# Nanobody substitutions against a Chloroflexota cupin

A glutamate near the C-terminus of the target, a cupin from Chloroflexota, stands out in this site: all three CDR loops of the starting nanobody touch it. All structures and outcomes here are computed rather than measured, with each change judged by a score of the predicted interface.

Target: MVKIIKSAELELRPGGTVRFEGEAHGSGASFFHVRDIAGTGAARHVHPYPETWLVLAGRVRFTVGGQDSEAGPGDIVVAPAAVPHQFVSLGPAVLEMVCIHPSPRIVQEDLASGE

Starting nanobody: QVQLQESGGGLVQAGGSLRLSCAASGNISRIVWMGWYRQAPGKERELVASIFRGRFINYADSVKGRFTISRDNAKNTVYLQMNSLKPEDTAVYYCAADEPSGSPRPGSLRDEPDYWGQGTQVTVSS

This is the structural model for those sequences.
Amino acid sequence: MVKIIKSAELELRPGGTVRFEGEAHGSGASFFHVRDIAGTGAARHVHPYPETWLVLAGRVRFTVGGQDSEAGPGDIVVAPAAVPHQFVSLGPAVLEMVCIHPSPRIVQEDLASGE
Amino acid sequence: QVQLQESGGGLVQAGGSLRLSCAASGNISRIVWMGWYRQAPGKERELVASIFRGRFINYADSVKGRFTISRDNAKNTVYLQMNSLKPEDTAVYYCAADEPSGSPRPGSLRDEPDYWGQGTQVTVSS
């Protein structure tokens, strides 16, 4: 039987990032559908699995394992397992990207930022 | 509050091996992630191997199959076994470590582990 889940039910805040954790829905994968305005994003963190980002709109600046770069619509970024990473939306357009976790549960360790 | 001390660097011929050590001391019970970075002259520092929660491991593509990261919990030491060394592996190698954050926020866009060692030179001659 097909399941249809309305993304608005999974928004972390109205009109914002959607969190889909597959275990709750009979899926083997989890994701965030990021909707970040300029200057917002994710602080340094790490997973026991690789994370793949597909950028749909806007631009993102990121650090993965000490390498800084930028990505835009259509780009795919892979943050390997056990490699800390962080990102921020550059604006002016809202960053829209899907961050794919190959796990039915999101497993994340938030890390301390430098001073 | 955490000190990291690298050792084991030196001069080696291409095809040779070295084992780097990173001994951690101080209030180390909260360390959740450790990694080895390297920086060659004129290049950006790069993460070459990491270990998360003592068991999840990553290697940069340039070193896969040649380098092995491991941990000795009794000595609080992480090792980097480097085999089949190439001249392009010549760099200063740094050990780094992180603790969990209770209040994460977007900070610097730089990859800034909580703790760094002072580095050890590895030189691979042809």
């Amino acid at each position: 039987m097909v399941k249809i889940i309305k993304s608005a039910e999974l928004e972390l805040r109205p009109g914002g990032t959607v969190r889909f954790e597959g275990e709750a829905h009979g899926s083997g994968a989890s994701f965030f559908h990021v909707r970040d305005i300029a200057g917002t994003g994710a602080a340094r963190h790490v997973h026991p699995y690789p994370e793949t980002w597909l950028v749909l709109a806007g631009r993102v600046r990121f650090t993965v394992g000490g390498q800084d770069s930028e990505a835009g619509p259509g780009d795919i970024v892979v943050a390997p397992a056990a490699v800390p990473h962080q990102f921020v939306s550059l604006g002016p357009a809202v960053l829209e990207m899907v961050c794919i976790h190959p796990s039915p549960r999101i497993v994340q360790e938030d890390l301390a930022s430098g001073e | 509050q955490v000190q990291l001390q690298e050792s084991g660097g030196g001069l080696v011929q291409a095809g040779g091996s070295l084992r780097l050590s990173c001994a951690a001391s101080g209030n180390i019970s909260r360390i959740v992630w450790m990694g080895w970075y390297r920086q060659a002259p004129g290049k950006e520092r790069e993460l070459v191997a990491s270990i998360f929660r003592g068991r999840f491991i990553n290697y940069a593509d340039s070193v896969k199959g040649r380098f092995t990261i491991s941990r000795d919990n009794a000595k609080n030491t992480v090792y980097l076994q480097m085999n089949s060394l190439k001249p392009e592996d010549t760099a200063v190698y740094y050990c780094a470590a992180d603790e969990p954050s209770g209040s994460p926020r977007p900070g610097s866009l730089r990859d800034e582990p909580d703790y760094w060692g002072q580095g050890t030179q590895v030189t691979v001659s042809s």

Numbering is sequential along each chain and follows no antibody scheme. The glutamate is target Glu109. Substitutions, and residues not marked as the target's, belong to the binder. The parent is the best design so far.

## Trial 1: Phe52Tyr + Pro104Ala

Phe52 in CDR2 sits against target Val46, His47, Pro48, Ala82 and Glu109, while Pro104 in CDR3 touches target Asp110. The pair is inferior by the score and is dropped. Those contacts all persist, and Tyr52 adds a hydrogen bond to target Glu109, so the contacts do not explain the decline.

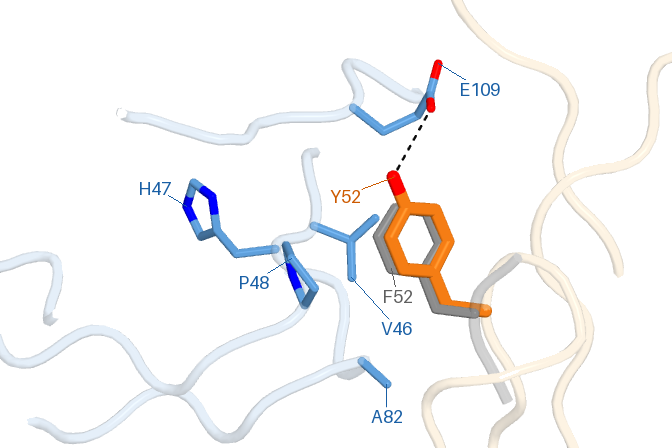
Phe52Tyr is shown with the old side chain gray, the new one orange, and target Val46, His47, Pro48, Ala82 and Glu109 blue. Throughout, dashed lines are the polar contacts of just the one model drawn; only those that persist from model to model count as bonds in the text.

## Trial 2: Asn58Arg + Pro113Arg

Asn58 in CDR2 touches target Val83, and Pro113 in CDR3 rests on target Arg44. The substitutions are predicted to weaken binding greatly, so the parent stays. No reliable pose emerges. Arg113 may repel target Arg44, and Arg58 may suit its nonpolar surroundings poorly.

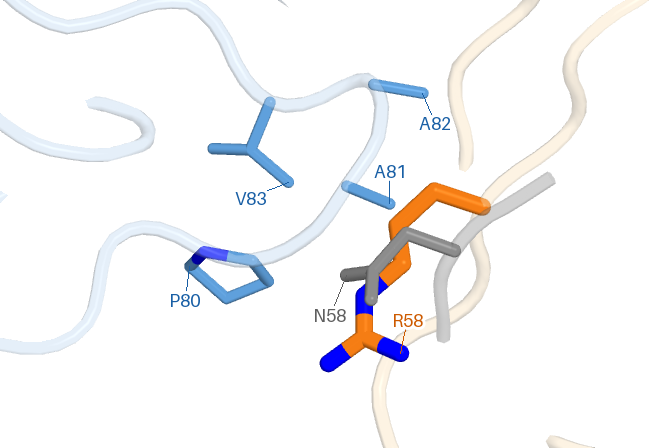
Asn58Arg appears beside target Pro80 through Val83.

## Trial 3: Arg110Asp

Arg110 in CDR3 hydrogen-bonds through its backbone to target Gln86. Aspartate is superior by the score and is carried forward. It only grazes target Gln86, but Leu109 gains contact with target Gln86 and Phe87, and Asp111 with target Arg44. The benefit probably comes from the surrounding loop settling differently.

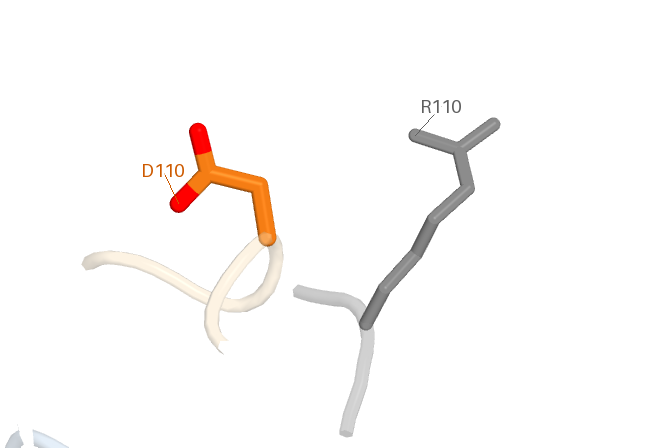
Arg110Asp is shown with the old binder laid onto the new pose and no target residue close enough to draw.

## Trial 4: Asn58Tyr + Gly107Tyr

Asn58 touches target Val83, while Gly107 in CDR3 skims target Gly39, Gly41, Ala43 and Val88. Together the tyrosines are predicted to boost binding, and both enter the parent.

Tyr58 covers target Pro80, Ala82 and Val83, and Tyr107 lies on target Gly41, Gln86, Phe87 and Val88, while Leu109 loses those last three contacts. Arg105 gains a backbone hydrogen bond with target Ala43. Broad rings plausibly bury these patches better than small residues do, though neither substitution can be credited alone.

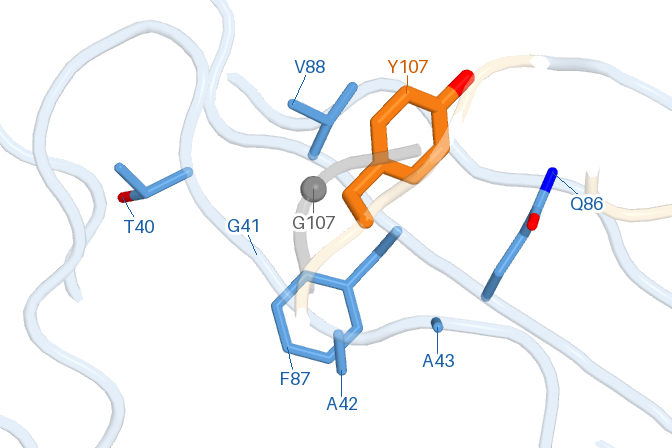
Gly107Tyr is drawn with target Thr40 through Ala43 and Gln86 through Val88.

## Trial 5: Ser108Pro + Glu112Gln

In CDR3, Ser108 brushes target Gln86, and Glu112 lightly meets target Arg44, Ala112 and Ser113. The variant is far inferior by the score and is discarded. It cannot be placed confidently. Such faint contacts explain little, although proline might distort the loop.

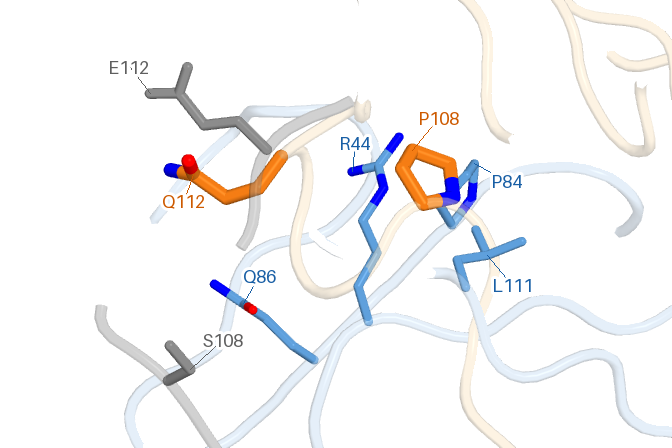
Ser108Pro + Glu112Gln is laid onto the parent's pose near target Arg44, Pro84, Gln86 and Leu111.

## Trial 6: Ser101Pro + Pro113Ile

Ser101 in CDR3 hydrogen-bonds to the backbone of target Asp110 and touches target Leu111 and Ala112; Pro113 rests on target Arg44. Predicted binding diminishes, and the parent stands.

Pro101 touches target Asp110 and Leu111 without hydrogen bonding, and Ile113 scarcely reaches target Arg44. Other CDR3 contacts rearrange. Proline has neither an amide hydrogen nor a hydroxyl, which may account for part of the loss.

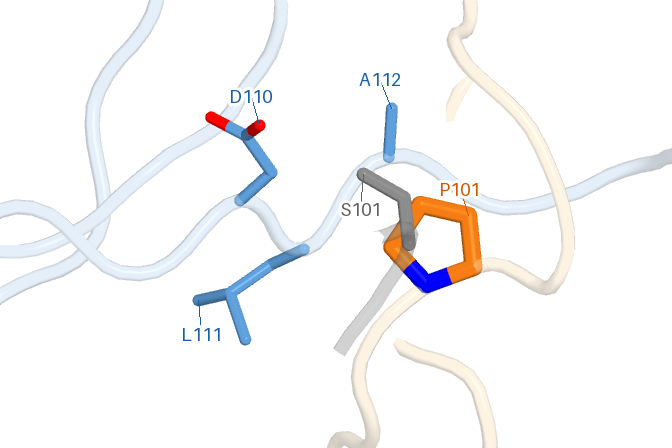
Ser101Pro is shown with target Asp110, Leu111 and Ala112.

## Trial 7: Phe52Val + Pro104Ala + Pro113Ser

Phe52 spans target Val46 through Pro48, Ala82 and Glu109, while Pro104 and Pro113 touch target Asp110 and Arg44, respectively. This combination is inferior by the score and is not kept. Val52 reaches only target Ala82, Ala104 has no stable contact, and Ser113 hydrogen-bonds to target Arg44. Lost aromatic packing is a likely contributor.

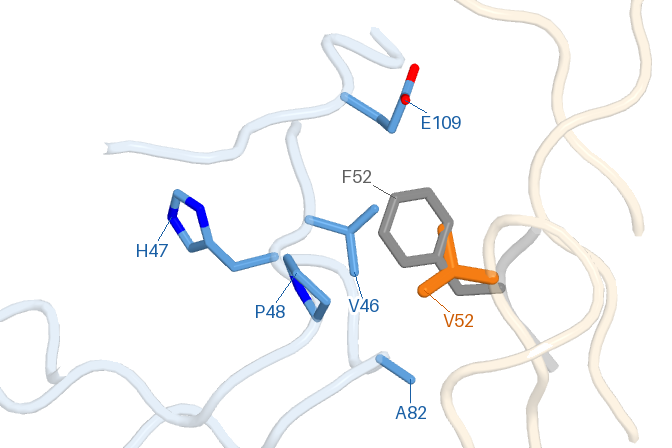
Phe52Val appears among target Val46, His47, Pro48, Ala82 and Glu109.

## Trial 8: Asp98Gly + Pro106Gln

In CDR3, Asp98 forms a salt bridge with target Arg44 and touches target Leu111, while Pro106 skims target Gly41 through Ala43. Binding is predicted to weaken sharply, leaving the parent in place. The pose is uncertain. Glycine removes the charge pair, and both substitutions could loosen the loop.

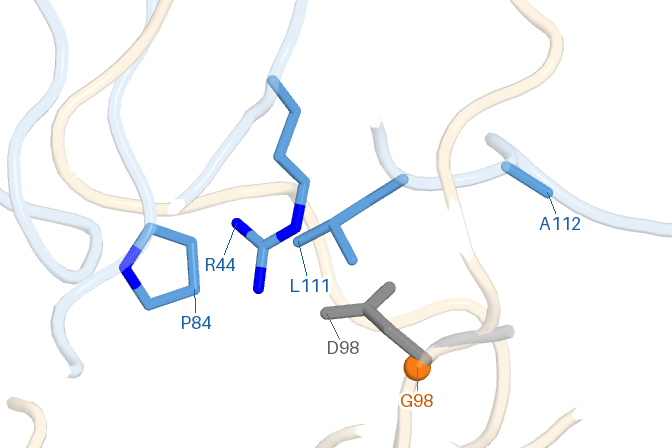
Asp98Gly is laid onto the parent's pose beside target Arg44, Pro84, Leu111 and Ala112.

## Trial 9: Glu99Gln + Tyr107Leu + Asp110Leu

Glu99 in CDR3 pairs its backbone with that of target Ala112. Tyr107 covers target Gly41 and Gln86 through Val88, and binder Asp110 has no persistent contact. The score is essentially unchanged, and the parent is retained.

Gln99 keeps the backbone bond, Leu107 contacts target Thr40 through Ala43 and Val88, and Leu110 grazes target Gln86. These positions seem tolerant, though opposing effects could cancel.

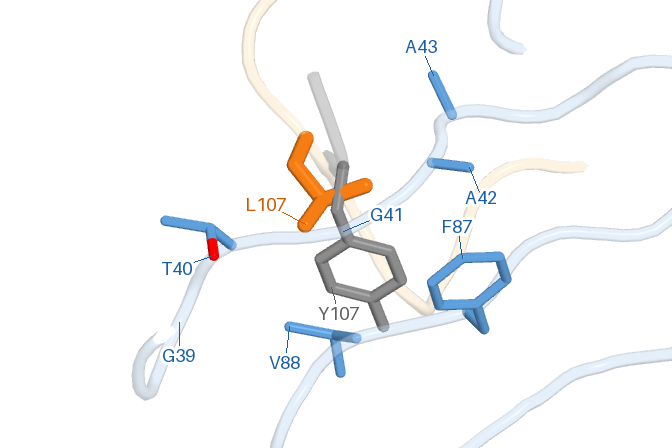
Tyr107Leu is drawn with target Gly39 through Ala43, Phe87 and Val88.

## Trial 10: Phe52Glu + Arg105Met + Asp114Asn

Phe52 lies between target Val46 through Pro48, Ala82 and Glu109. In CDR3, Arg105 bonds to the backbone of target Ala43, and Asp114 to that of target Gly114 while touching target Ala112. By the score the variant is far inferior, and it is set aside. No dependable pose results. Glu52 would put a negative charge near target Glu109, one plausible cause.

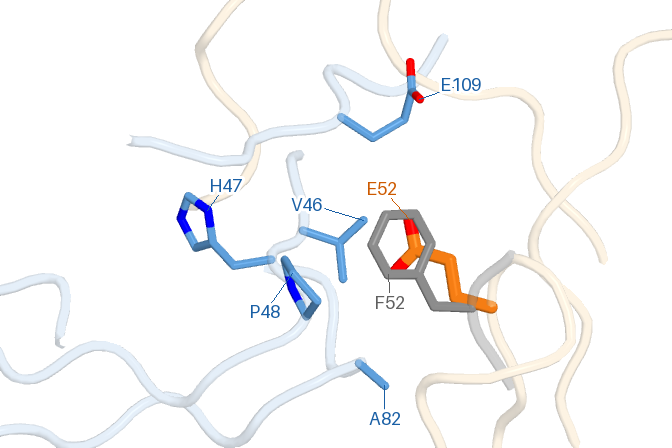
Phe52Glu is laid onto the parent's pose among target Val46, His47, Pro48, Ala82 and Glu109.

## Trial 11: Val32Arg + Arg53Phe

Val32 in CDR1 touches target Glu109, with which Arg53 in CDR2 forms a salt bridge. The pair is predicted to diminish binding greatly and is dropped. The binder's placement is unreliable. Phenylalanine cannot make the salt bridge, and an arginine at position 32 apparently does not compensate.

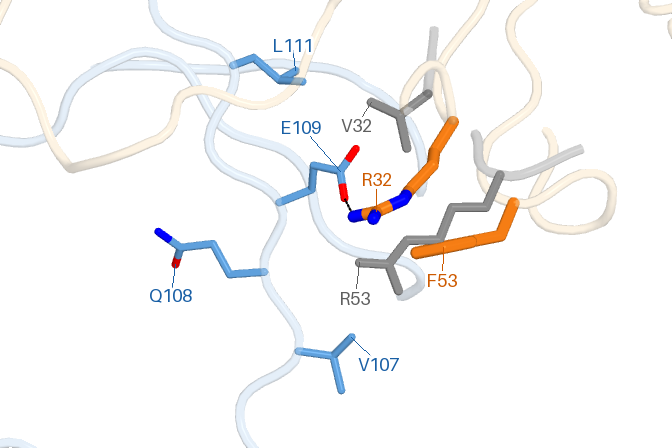
Val32Arg + Arg53Phe appears with target Val107, Gln108, Glu109 and Leu111.

## Trial 12: Ser50Tyr + Arg105Leu + Asp110His

Ser50 in CDR2 hydrogen-bonds to the backbone of target Ala82, and Arg105 to that of target Ala43; binder Asp110 lacks a stable partner. Predicted binding weakens severely, so the parent stays. With no trustworthy pose, one possible explanation is that tyrosine crowds the space serine occupies.

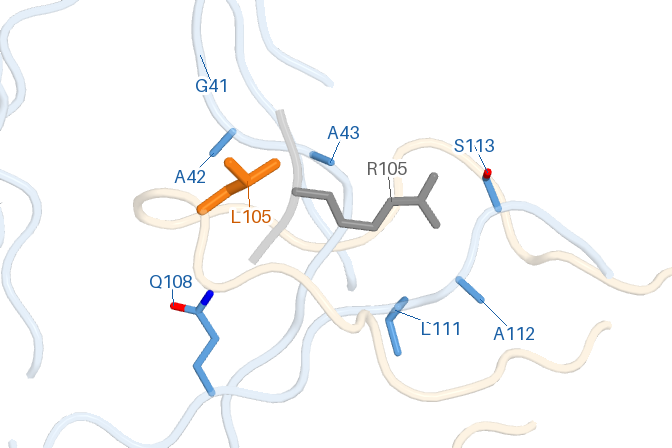
Arg105Leu is laid onto the parent's pose near target Gly41 through Ala43, Gln108 and Leu111 through Ser113.

## Trial 13: Phe56Tyr + Ile57Thr + Asp114Gln

In CDR2, Phe56 rests on target Pro48 and Ile57 grazes target Ala82. Asp114 touches target Ala112 and bonds to the backbone of target Gly114. The combination is predicted to strengthen binding and becomes the parent.

Tyr56 stays on target Pro48, Thr57 remains peripheral, and Gln114 shifts to target Ser113. Arg105 gains packing against target Ala43 and a hydrogen bond to the backbone of target Leu111, while Glu112 pairs backbones with target Gly114. A closer fit along the target's tail may be responsible, but no substitution is isolated.

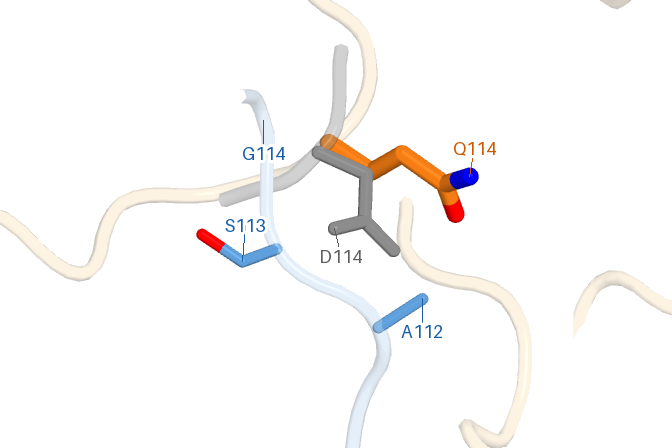
Asp114Gln is shown beside target Ala112, Ser113 and Gly114.

## Trial 14: Tyr58Ile

Tyr58 covers target Pro80, Ala82 and Val83. Isoleucine is far inferior by the score, and tyrosine stays. Ile58 touches the same residues, while Ser108 loses a backbone hydrogen bond to target Gln86. The local contacts do not explain so large a drop; a flat ring may fit better than a branched chain.

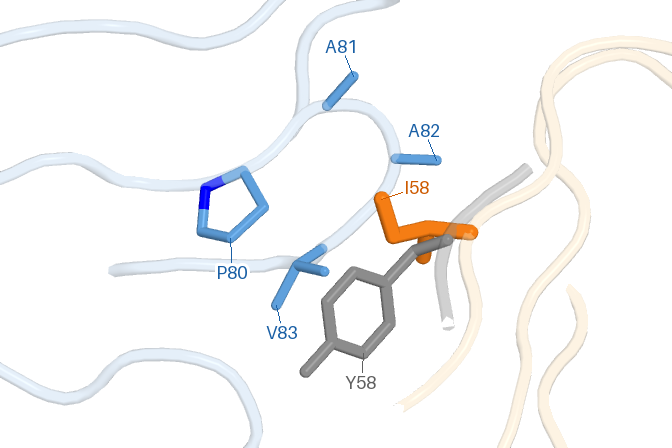
Tyr58Ile is drawn against target Pro80 through Val83.

## Trial 15: Tyr58Arg

Arginine replaces the same tyrosine on target Pro80, Ala82 and Val83. It is predicted to diminish binding sharply and is rejected. Arg58 keeps target Pro80 and Val83 but loses target Ala82, and Ser108 again loses its bond. Length without a ring appears insufficient on this nonpolar patch.

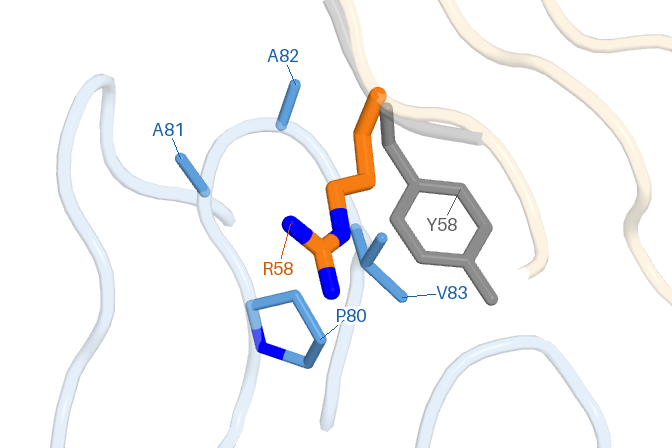
Tyr58Arg is shown with target Pro80 through Val83.

## Trial 16: Ser50Lys + Tyr58Arg

Ser50 bonds to the backbone of target Ala82, in the loop that Tyr58 covers. The pair is far inferior by the score, and the parent stands. No convincing pose forms. Lysine may crowd the loop, but Tyr58Arg is already costly alone, so lysine's share is unknown.

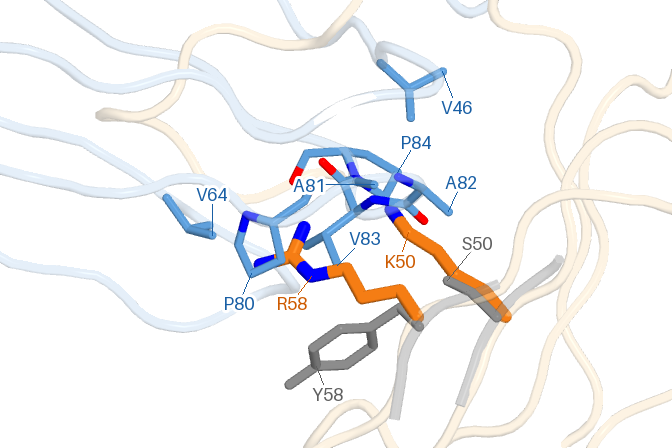
Ser50Lys + Tyr58Arg is laid onto the parent's pose with target Val46, Val64 and Pro80 through Pro84.

## Trial 17: Pro104Arg + Tyr107Lys + Pro113Thr

Pro104 and Pro113 touch target Asp110 and Arg44, respectively. In this parent, Tyr107 covers target Ala42 and Gln86 through Val88 and hydrogen-bonds to target Arg61. The substitutions are predicted to weaken binding and are not kept.

Arg104 only brushes target Gln108 and Asp110, Lys107 finds no lasting contact, and Thr113 hydrogen-bonds to target Arg44. Lysine probably suits a largely nonpolar patch beside an arginine poorly.

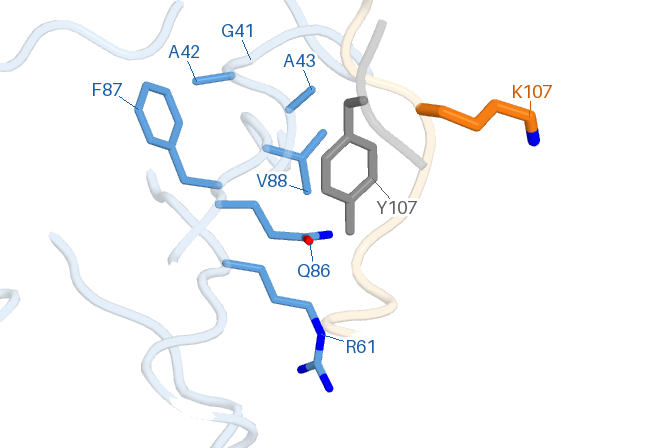
Tyr107Lys appears with target Gly41 through Ala43, Arg61 and Gln86 through Val88.

## Arg110Asp + Asn58Tyr + Gly107Tyr + Phe56Tyr + Ile57Thr + Asp114Gln

The best design comes from trial 13 and includes the substitutions of trials 3 and 4. It is far superior to the start by the score, and its predicted interface is confident.

Final nanobody: QVQLQESGGGLVQAGGSLRLSCAASGNISRIVWMGWYRQAPGKERELVASIFRGRYTYYADSVKGRFTISRDNAKNTVYLQMNSLKPEDTAVYYCAADEPSGSPRPYSLDDEPQYWGQGTQVTVSS

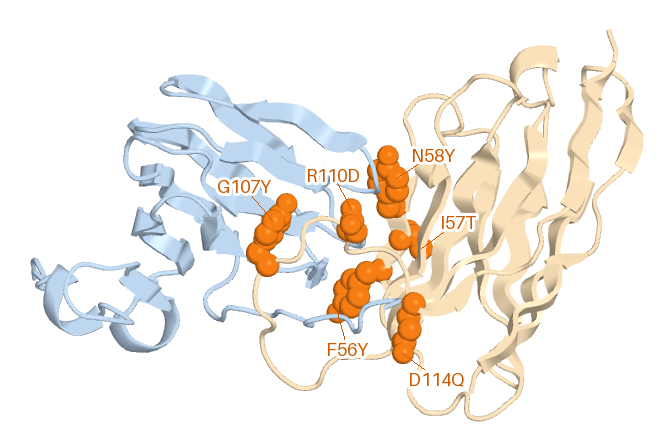
The final complex shows the target in pale blue, the binder in pale orange, and side chains that differ from the start as orange spheres.

## What this target wants

The predictions favor aromatic rings in CDR2. The clearest case is Tyr58 on target Pro80, Ala82 and Val83, where isoleucine and arginine each fare much worse. Phe52 beside target Val46 through Pro48 also looks preferred, although it is only changed alongside other positions. In CDR3, position 107 appears to suit tyrosine or leucine near target Val88, and position 110 favors aspartate over arginine despite little direct contact.

Combined substitutions also support keeping the salt bridges from Arg53 to target Glu109 and from Asp98 to target Arg44, the small hydrogen-bonding residues Ser50 and Ser101, and Pro113 against target Arg44. On the same indirect evidence, the predictions disfavor bulk at binder position 50, glutamate at 52, lysine at 107, and proline at 101 or 108, where the binder's backbone bonds to the target.